The starting design is an antibody Fv that sits on its target, a DNA-binding protein from Eubacteriales, through its heavy-chain CDR loops. All structures and binding effects described here are computed rather than measured.

Target sequence: MAAKAKINTARDLFYFSDDIMRITGFSQSKSYKIIKQMNKELEAQGKLTFEGRVSKRYFNERLGLDVDTRQKSRA

Starting design: VH: QVQLQQSAAELARPGASVKMSCKASGYDFTIYLMHWIKQRPGQGLEWIGYIFQPFNIEEYNQKFRDKTTLTADKSSSTAYMQLSSLTSEDSAVYYCARSKGPRSPLDYWGQGTLVTVSA VL: QAVVTQESALTTSPGETVTLTCRSSTGAVFDSDPWNWVQEKPDHLFTGLIGGKNTRAPGVPARFSGSLIGDKAALTITGAQTEDEAIYFCALVTPNNNVFGGGTKLTVL

The two are predicted to dock like this:
Amino acid sequence: MAAKAKINTARDLFYFSDDIMRITGFSQSKSYKIIKQMNKELEAQGKLTFEGRVSKRYFNERLGLDVDTRQKSRA
Amino acid sequence: QVQLQQSAAELARPGASVKMSCKASGYDFTIYLMHWIKQRPGQGLEWIGYIFQPFNIEEYNQKFRDKTTLTADKSSSTAYMQLSSLTSEDSAVYYCARSKGPRSPLDYWGQGTLVTVSA
Amino acid sequence: QAVVTQESALTTSPGETVTLTCRSSTGAVFDSDPWNWVQEKPDHLFTGLIGGKNTRAPGVPARFSGSLIGDKAALTITGAQTEDEAIYFCALVTPNNNVFGGGTKLTVL
Repeated sequence: MAAKAKINTARDLFYFSDDIMRITGFSQSKSYKIIKQMNKELEAQGKLTFEGRVSKRYFNERLGLDVDTRQKSRA
Repeated sequence: QVQLQQSAAELARPGASVKMSCKASGYDFTIYLMHWIKQRPGQGLEWIGYIFQPFNIEEYNQKFRDKTTLTADKSSSTAYMQLSSLTSEDSAVYYCARSKGPRSPLDYWGQGTLVTVSA
Repeated sequence: QAVVTQESALTTSPGETVTLTCRSSTGAVFDSDPWNWVQEKPDHLFTGLIGGKNTRAPGVPARFSGSLIGDKAALTITGAQTEDEAIYFCALVTPNNNVFGGGTKLTVL
């Protein structure tokens, strides 16, 4: 049984710089600036953040992206 | 009804600075890039750079890096471009234009701001 | 450092299909290379037509399409109309530039 759940769990909840590059078309450097700024906004609201990644929910809401984050896993 | 309304024409002396504005309406200013483009009379277009507020993301054409400063004010949905150390080479029409991302269409353009630099 | 080259002028007629091209001095155009296409009508009226990987901007008529043809980016107008008479600019999009061509004057007679 492959032990991929830990990495998948992190990617389920957070965007990393490579995700933001793919979504937005920005360079890695600029994508990191987006992460840092959004995490500053979240910290100002009293939320816990982690370096190098940003909450998918916050990112999508903040940029007005209409992305279904609930995953359609039903048959 | 996306609109980009640019400030009035500027007449300036060599060595001075000018600051022009581009007021956006009809969309969420904070999720689009604002680009600036130069057109000299009878010539094509030169891309200057973009700003993406509030993320403090900017990119400049190397040619214009020491000439231009891009800023924005999200509360008024207005982007600004300052041209410094003006010379006759800076006499042109300057446009703002928006895009959703750095590789997305420049879909809406302002009407242009004419800058005339005269001795 | 790239130089983008366009036809200086083209003439077509209403209902014809016309293709405008853009070529980069740096050689072959790749599928991942984004291009912008912009229309200028009289009195400096600019509108964006195509960007990214050949995505039409909102409100742009379906007769405008972008493609890659050989080593060139192409804008095709299928069934040109008299209101399509304009100057058309392309730009090669790079991480730190948008390199505009000199523009193609399209006349529709």

Numbering runs sequentially along each chain, and antibody residues are marked heavy or light. Heavy Leu33, Tyr50, Phe52 and Pro102 gather around target Phe26, in a loop. Heavy Ile31, Pro54, Phe55 and Ile57 lie against the target's helices, and heavy Glu59 forms a salt bridge with target Lys30. Each step mutates the parent sequence, meaning the best design so far.

## Step 1

Q: What does aspartate in place of heavy Phe52, in CDR-H2, do?

A: Predicted affinity falls sharply. The ring rests on target Phe26, whereas the mutant has no reliable pose. A small, charged group probably suits this aromatic neighbour poorly.

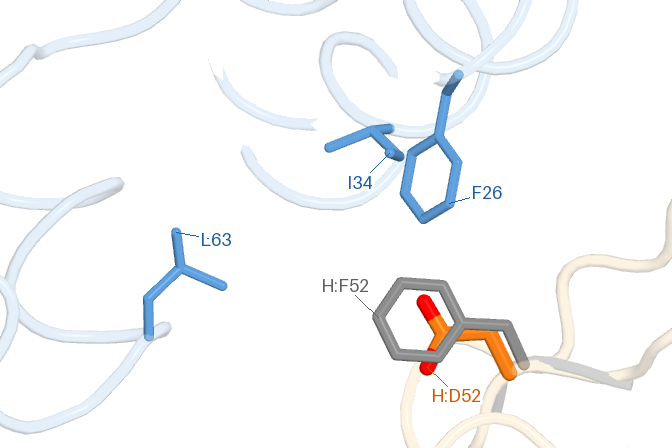
Aspartate (orange) in place of heavy Phe52 (gray), with target Phe26, Ile34 and Leu63 (blue). In every panel, a dashed line is a polar contact in that particular model; the discussion ignores those that don't recur across predictions.

## Step 2

Q: What about phenylalanine in place of heavy Ile31, in CDR-H1, with aspartate in place of heavy Tyr50, in CDR-H2?

A: The pair ranks worse. Heavy position 31 loses target Leu63, and heavy position 50 trades packing on target Phe26 for a salt bridge to target Lys30, while heavy Glu59 loses its own. Neither mutation can be blamed alone.

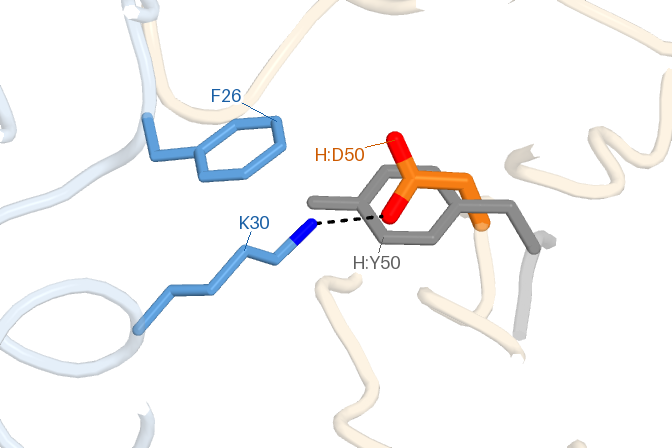
Aspartate in place of heavy Tyr50, with target Phe26 and Lys30.

## Step 3

Q: How does aspartate in place of heavy Ile31 fare?

A: Computed binding goes down steeply. Isoleucine leans on target Leu63, and with aspartate the pose becomes uncertain. Charge beside that leucine may be costly.

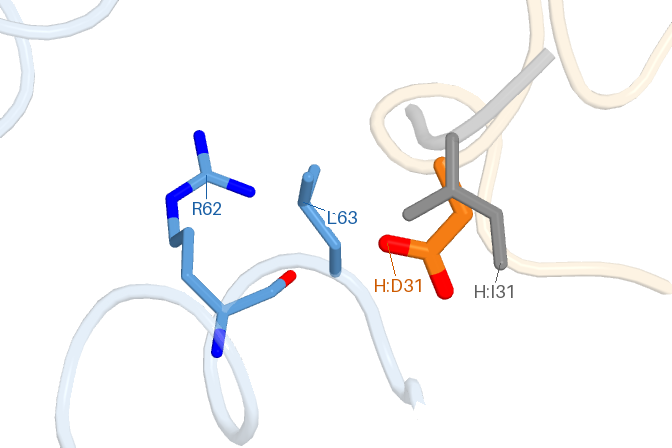
Aspartate in place of heavy Ile31, with target Arg62 and Leu63.

## Step 4

Q: And aspartate in place of heavy Ile57, in CDR-H2?

A: Predicted affinity is lower. Isoleucine lies along target Lys30, Lys33 and Ile34. An acid could pair with the lysines, but no dependable pose emerges, so lost packing may outweigh that attraction in this parent sequence.

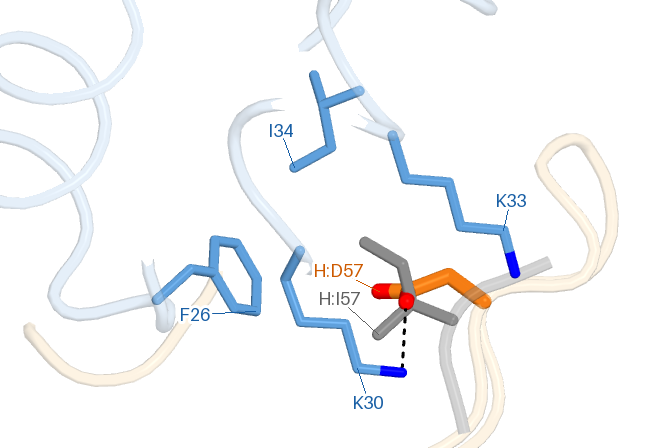
Aspartate in place of heavy Ile57, with target Lys30, Lys33 and Ile34.

## Step 5

Q: What follows from aspartate in place of heavy Phe55, in CDR-H2?

A: The mutant ranks far worse and cannot be placed confidently. The ring spans target Ile34, Gln37, Met38, Arg62 and Leu63, a partly greasy surface that aspartate presumably cannot cover.

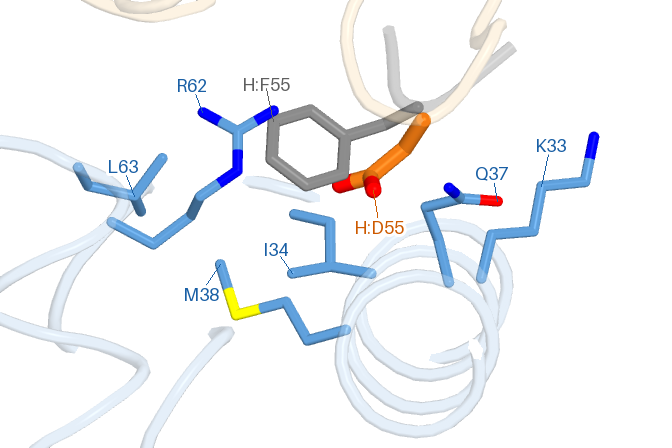
Aspartate in place of heavy Phe55, laid onto the parent's pose, with target Ile34, Gln37, Met38, Arg62 and Leu63.

## Step 6

Q: What happens with threonine in place of heavy Ile31?

A: Predicted affinity rises, and the mutation is kept. Threonine, branched and uncharged like isoleucine, still touches target Leu63. Elsewhere, heavy Pro54 meets target Gln37, the heavy Asn56 backbone hydrogen-bonds to target Lys33, and heavy Lys100 bonds to the backbone of target Leu63. The benefit may therefore be indirect.

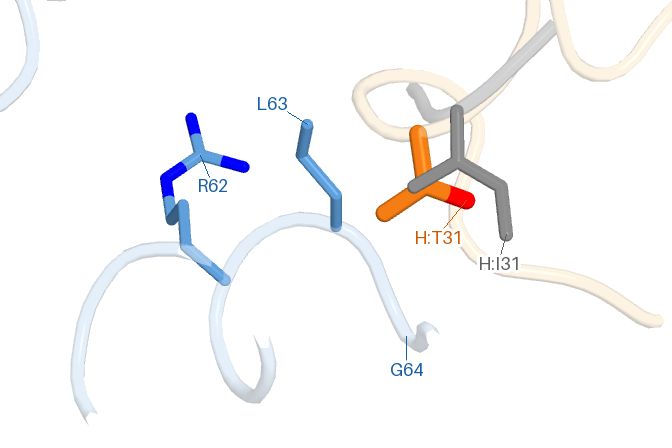
Threonine in place of heavy Ile31, with target Arg62, Leu63 and Gly64.

## Step 7

Q: How about leucine in place of heavy Lys100, in CDR-H3?

A: Computed binding goes down. Leucine only grazes target Leu63 and cannot donate lysine's hydrogen bond to its backbone, which likely explains the loss.

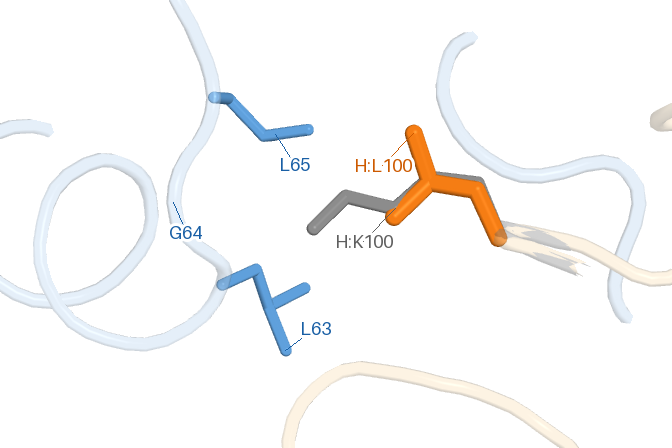
Leucine in place of heavy Lys100, with target Leu63, Gly64 and Leu65.

## Step 8

Q: What does alanine in place of heavy Phe52 do?

A: Predicted affinity is far lower, with no trustworthy pose. Alanine adds no charge, so removing the ring from beside target Phe26 appears damaging in itself.

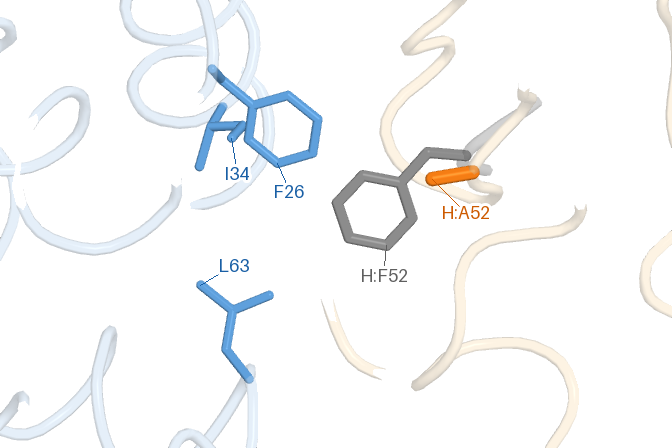
Alanine in place of heavy Phe52, with target Phe26, Ile34 and Leu63.

## Step 9

Q: Where does isoleucine in place of heavy Leu33, in CDR-H1, rank?

A: It ranks about the same, and leucine stays. Both isomers contact target Phe26, apparently offering a similar nonpolar surface.

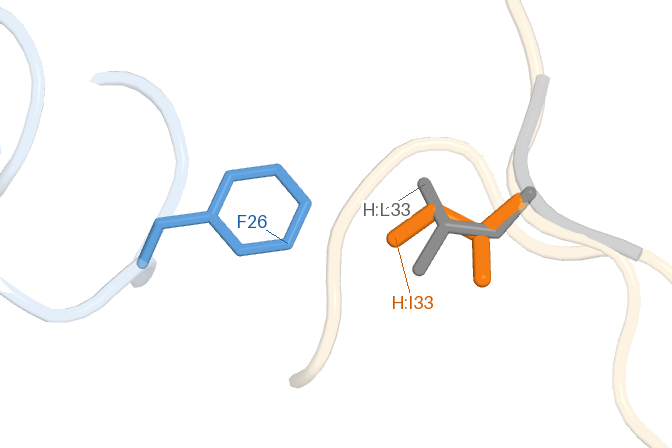
Isoleucine in place of heavy Leu33, with target Phe26.

## Step 10

Q: And leucine in place of heavy Ile57?

A: Predicted affinity falls a long way. Both side chains touch target Phe26, Lys30, Lys33 and Ile34, so their own contacts do not explain it. Altered branching may shift the loop, since heavy Pro54 leaves target Gln37 and heavy Asn56 loses its bond to target Lys33, although heavy Phe52 gains target Leu63.

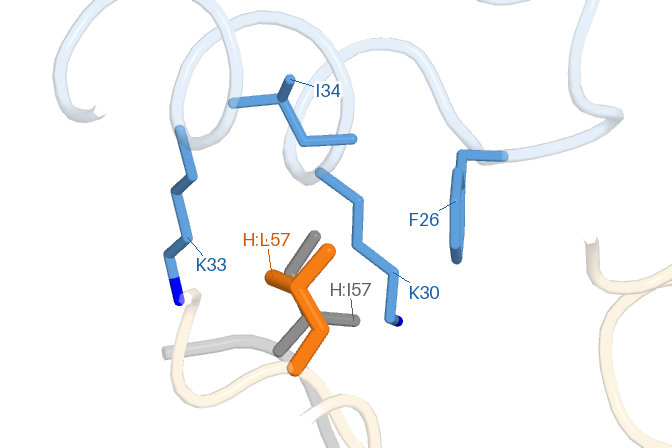
Leucine in place of heavy Ile57, with target Phe26, Lys30, Lys33 and Ile34.

## Step 11

Q: What comes of phenylalanine in place of heavy Pro102, in CDR-H3?

A: Computed binding goes down sharply. Proline fits against target Thr24, Gly25 and Phe26, while the mutant finds no convincing pose. The aromatic ring may be too bulky here.

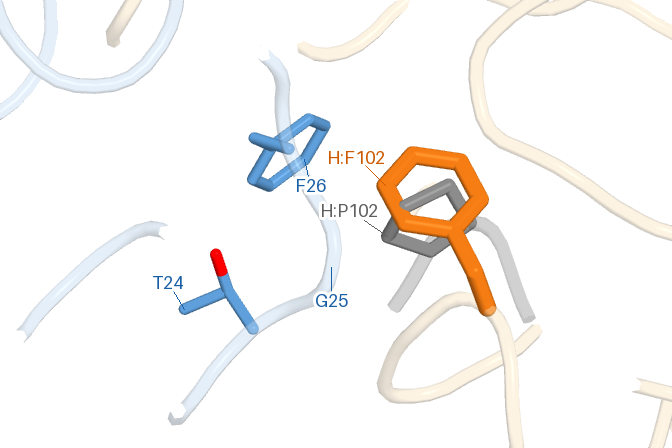
Phenylalanine in place of heavy Pro102, laid onto the parent's pose, with target Thr24, Gly25 and Phe26.

## Step 12

Q: What about aspartate in place of heavy Ile57 together with phenylalanine in place of heavy Gly101, in CDR-H3?

A: Predicted affinity is far higher, and both mutations carry forward. Where glycine only brushes target Thr24, phenylalanine covers target Thr24, Phe26, Leu63 and Leu65. Aspartate gives up target Phe26 and Ile34 but forms salt bridges with target Lys30 and Lys33.

Neighbours shift too: heavy Phe52 and Pro54 take over target Leu63 from heavy Phe55, the heavy Glu58 backbone bonds to target Lys30, and heavy Thr30 loses its bond to target Arg62. Since this aspartate alone ranks worse in step 4, its value may depend on its surroundings.

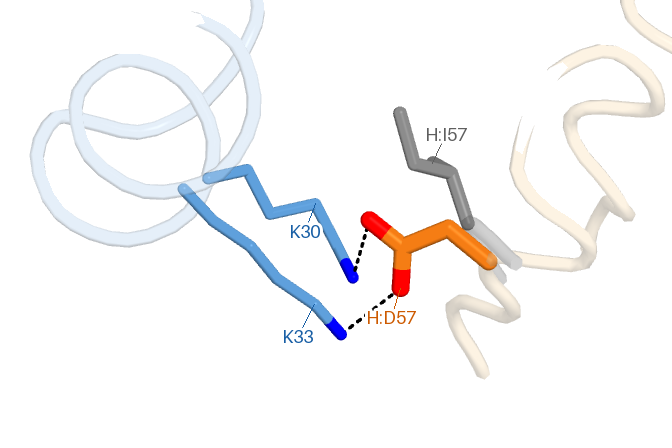
Aspartate in place of heavy Ile57, the old binder laid onto the new pose, with target Lys30 and Lys33.

## Step 13

Q: How does leucine in place of heavy Gln53, in CDR-H2, fare?

A: It ranks better and joins the parent sequence. Neither residue touches the target steadily, so the contacts leave this gain unexplained.

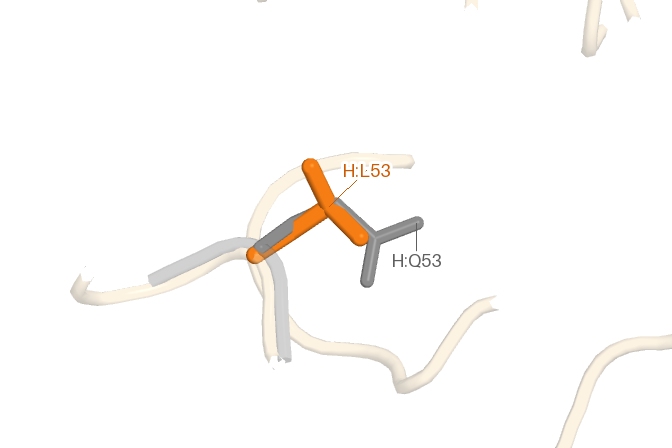
Leucine in place of heavy Gln53, with no target residue near enough to draw.

## Step 14

Q: What does tyrosine in place of heavy Phe52 do?

A: Predicted affinity is about level, so phenylalanine remains. Tyrosine keeps target Phe26 but loses target Ile34 and Leu63, and heavy Phe55 leaves target Arg62. An aromatic ring against target Phe26 seems to be the main requirement.

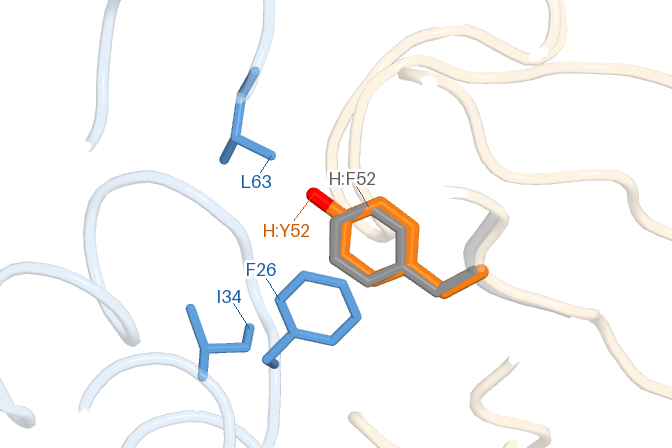
Tyrosine in place of heavy Phe52, with target Phe26, Ile34 and Leu63.

## Step 15

Q: What happens in CDR-H2 with methionine in place of heavy Tyr50 and serine in place of heavy Pro54?

A: The pair ranks far worse. Methionine scarcely reaches target Phe26, the tyrosine's partner. Serine still hydrogen-bonds to target Arg62 but lacks proline's contact with target Leu63, and heavy Phe52 loses target Ile34 and Leu63. Lost aromatic packing, a looser loop or both could be responsible.

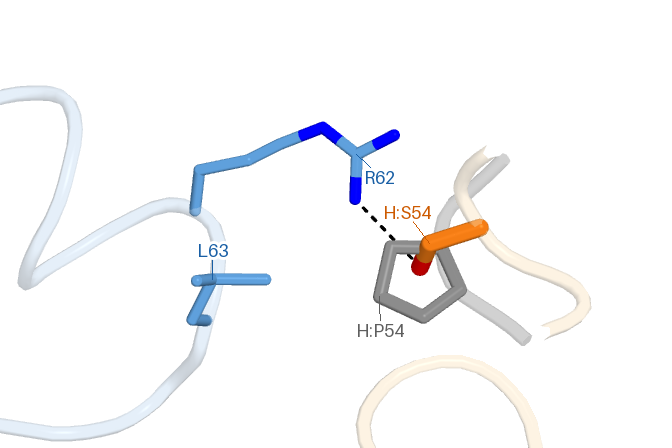
Serine in place of heavy Pro54, with target Arg62 and Leu63.

## Step 16

Q: And leucine in place of heavy Pro102?

A: Computed binding is essentially unchanged, and proline stays. Leucine keeps target Gly25 and Phe26, and exchanges packing on target Thr24 for a hydrogen bond between backbones. Heavy Phe55 gains target Glu41 and heavy Phe101 gains target Ile23, perhaps offset by repulsion as heavy Lys74 nears target Arg62.

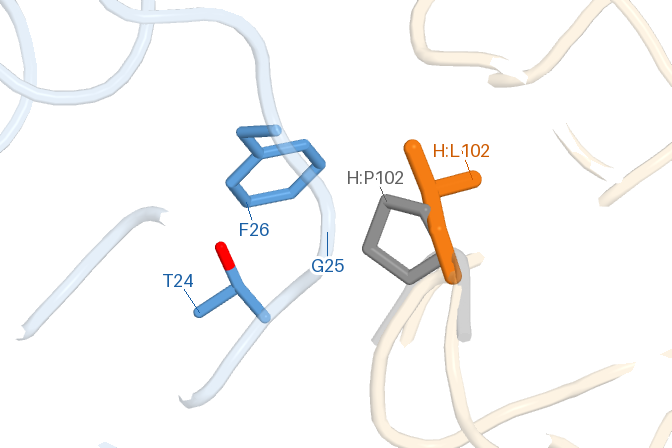
Leucine in place of heavy Pro102, with target Thr24, Gly25 and Phe26.

## Step 17

Q: What follows from asparagine in place of heavy Phe101?

A: Predicted affinity falls steeply. Asparagine retains target Thr24 but loses target Leu63 and Leu65, suggesting that the ring's hydrophobic packing supplies much of the gain in step 12.

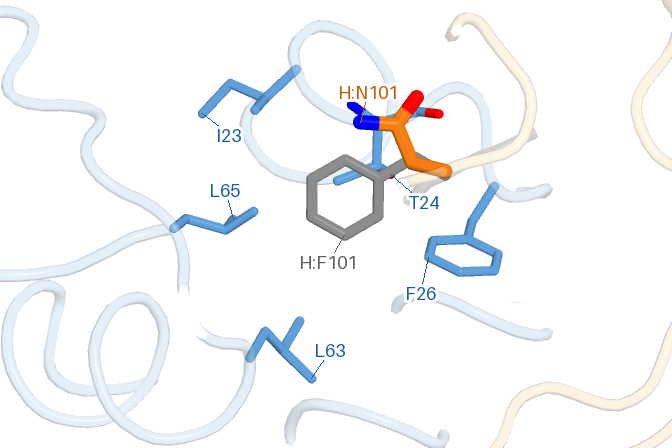
Asparagine in place of heavy Phe101, with target Thr24, Leu63 and Leu65.

## What the target wants

The best design comes from step 13 and ranks far better than the start, with a confidently predicted interface. It carries heavy Thr31, Leu53, Asp57 and Phe101.

Final design: VH: QVQLQQSAAELARPGASVKMSCKASGYDFTTYLMHWIKQRPGQGLEWIGYIFLPFNDEEYNQKFRDKTTLTADKSSSTAYMQLSSLTSEDSAVYYCARSKFPRSPLDYWGQGTLVTVSA VL: QAVVTQESALTTSPGETVTLTCRSSTGAVFDSDPWNWVQEKPDHLFTGLIGGKNTRAPGVPARFSGSLIGDKAALTITGAQTEDEAIYFCALVTPNNNVFGGGTKLTVL

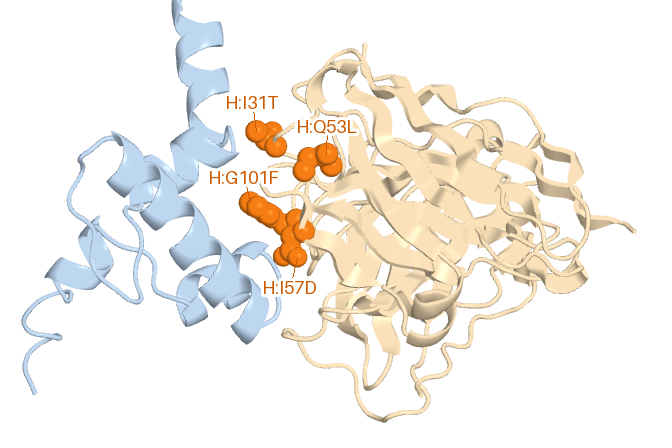
The whole final complex, target pale blue and binder pale orange, with side chains that differ from the start as orange spheres.

The predictions favor an aromatic core: phenylalanine or tyrosine at heavy position 52 against target Phe26, heavy Phe55 across target Ile34 and Met38, and heavy Phe101 on target Leu63 and Leu65. Around it, they favor a small, uncharged threonine at heavy position 31, a hydrogen-bond donor at heavy position 100 and, for unclear reasons, heavy Leu53. Acidic heavy Asp57 and Glu59 meet the target's lysines, though the aspartate is favored only alongside heavy Phe101. Heavy position 33 accepts leucine or isoleucine, and heavy position 102 proline or leucine.

The predictions disfavor small or charged replacements for the core rings, aspartate at heavy position 31, leucine at heavy position 57, phenylalanine at heavy position 102, and replacing heavy Tyr50 and Pro54 together.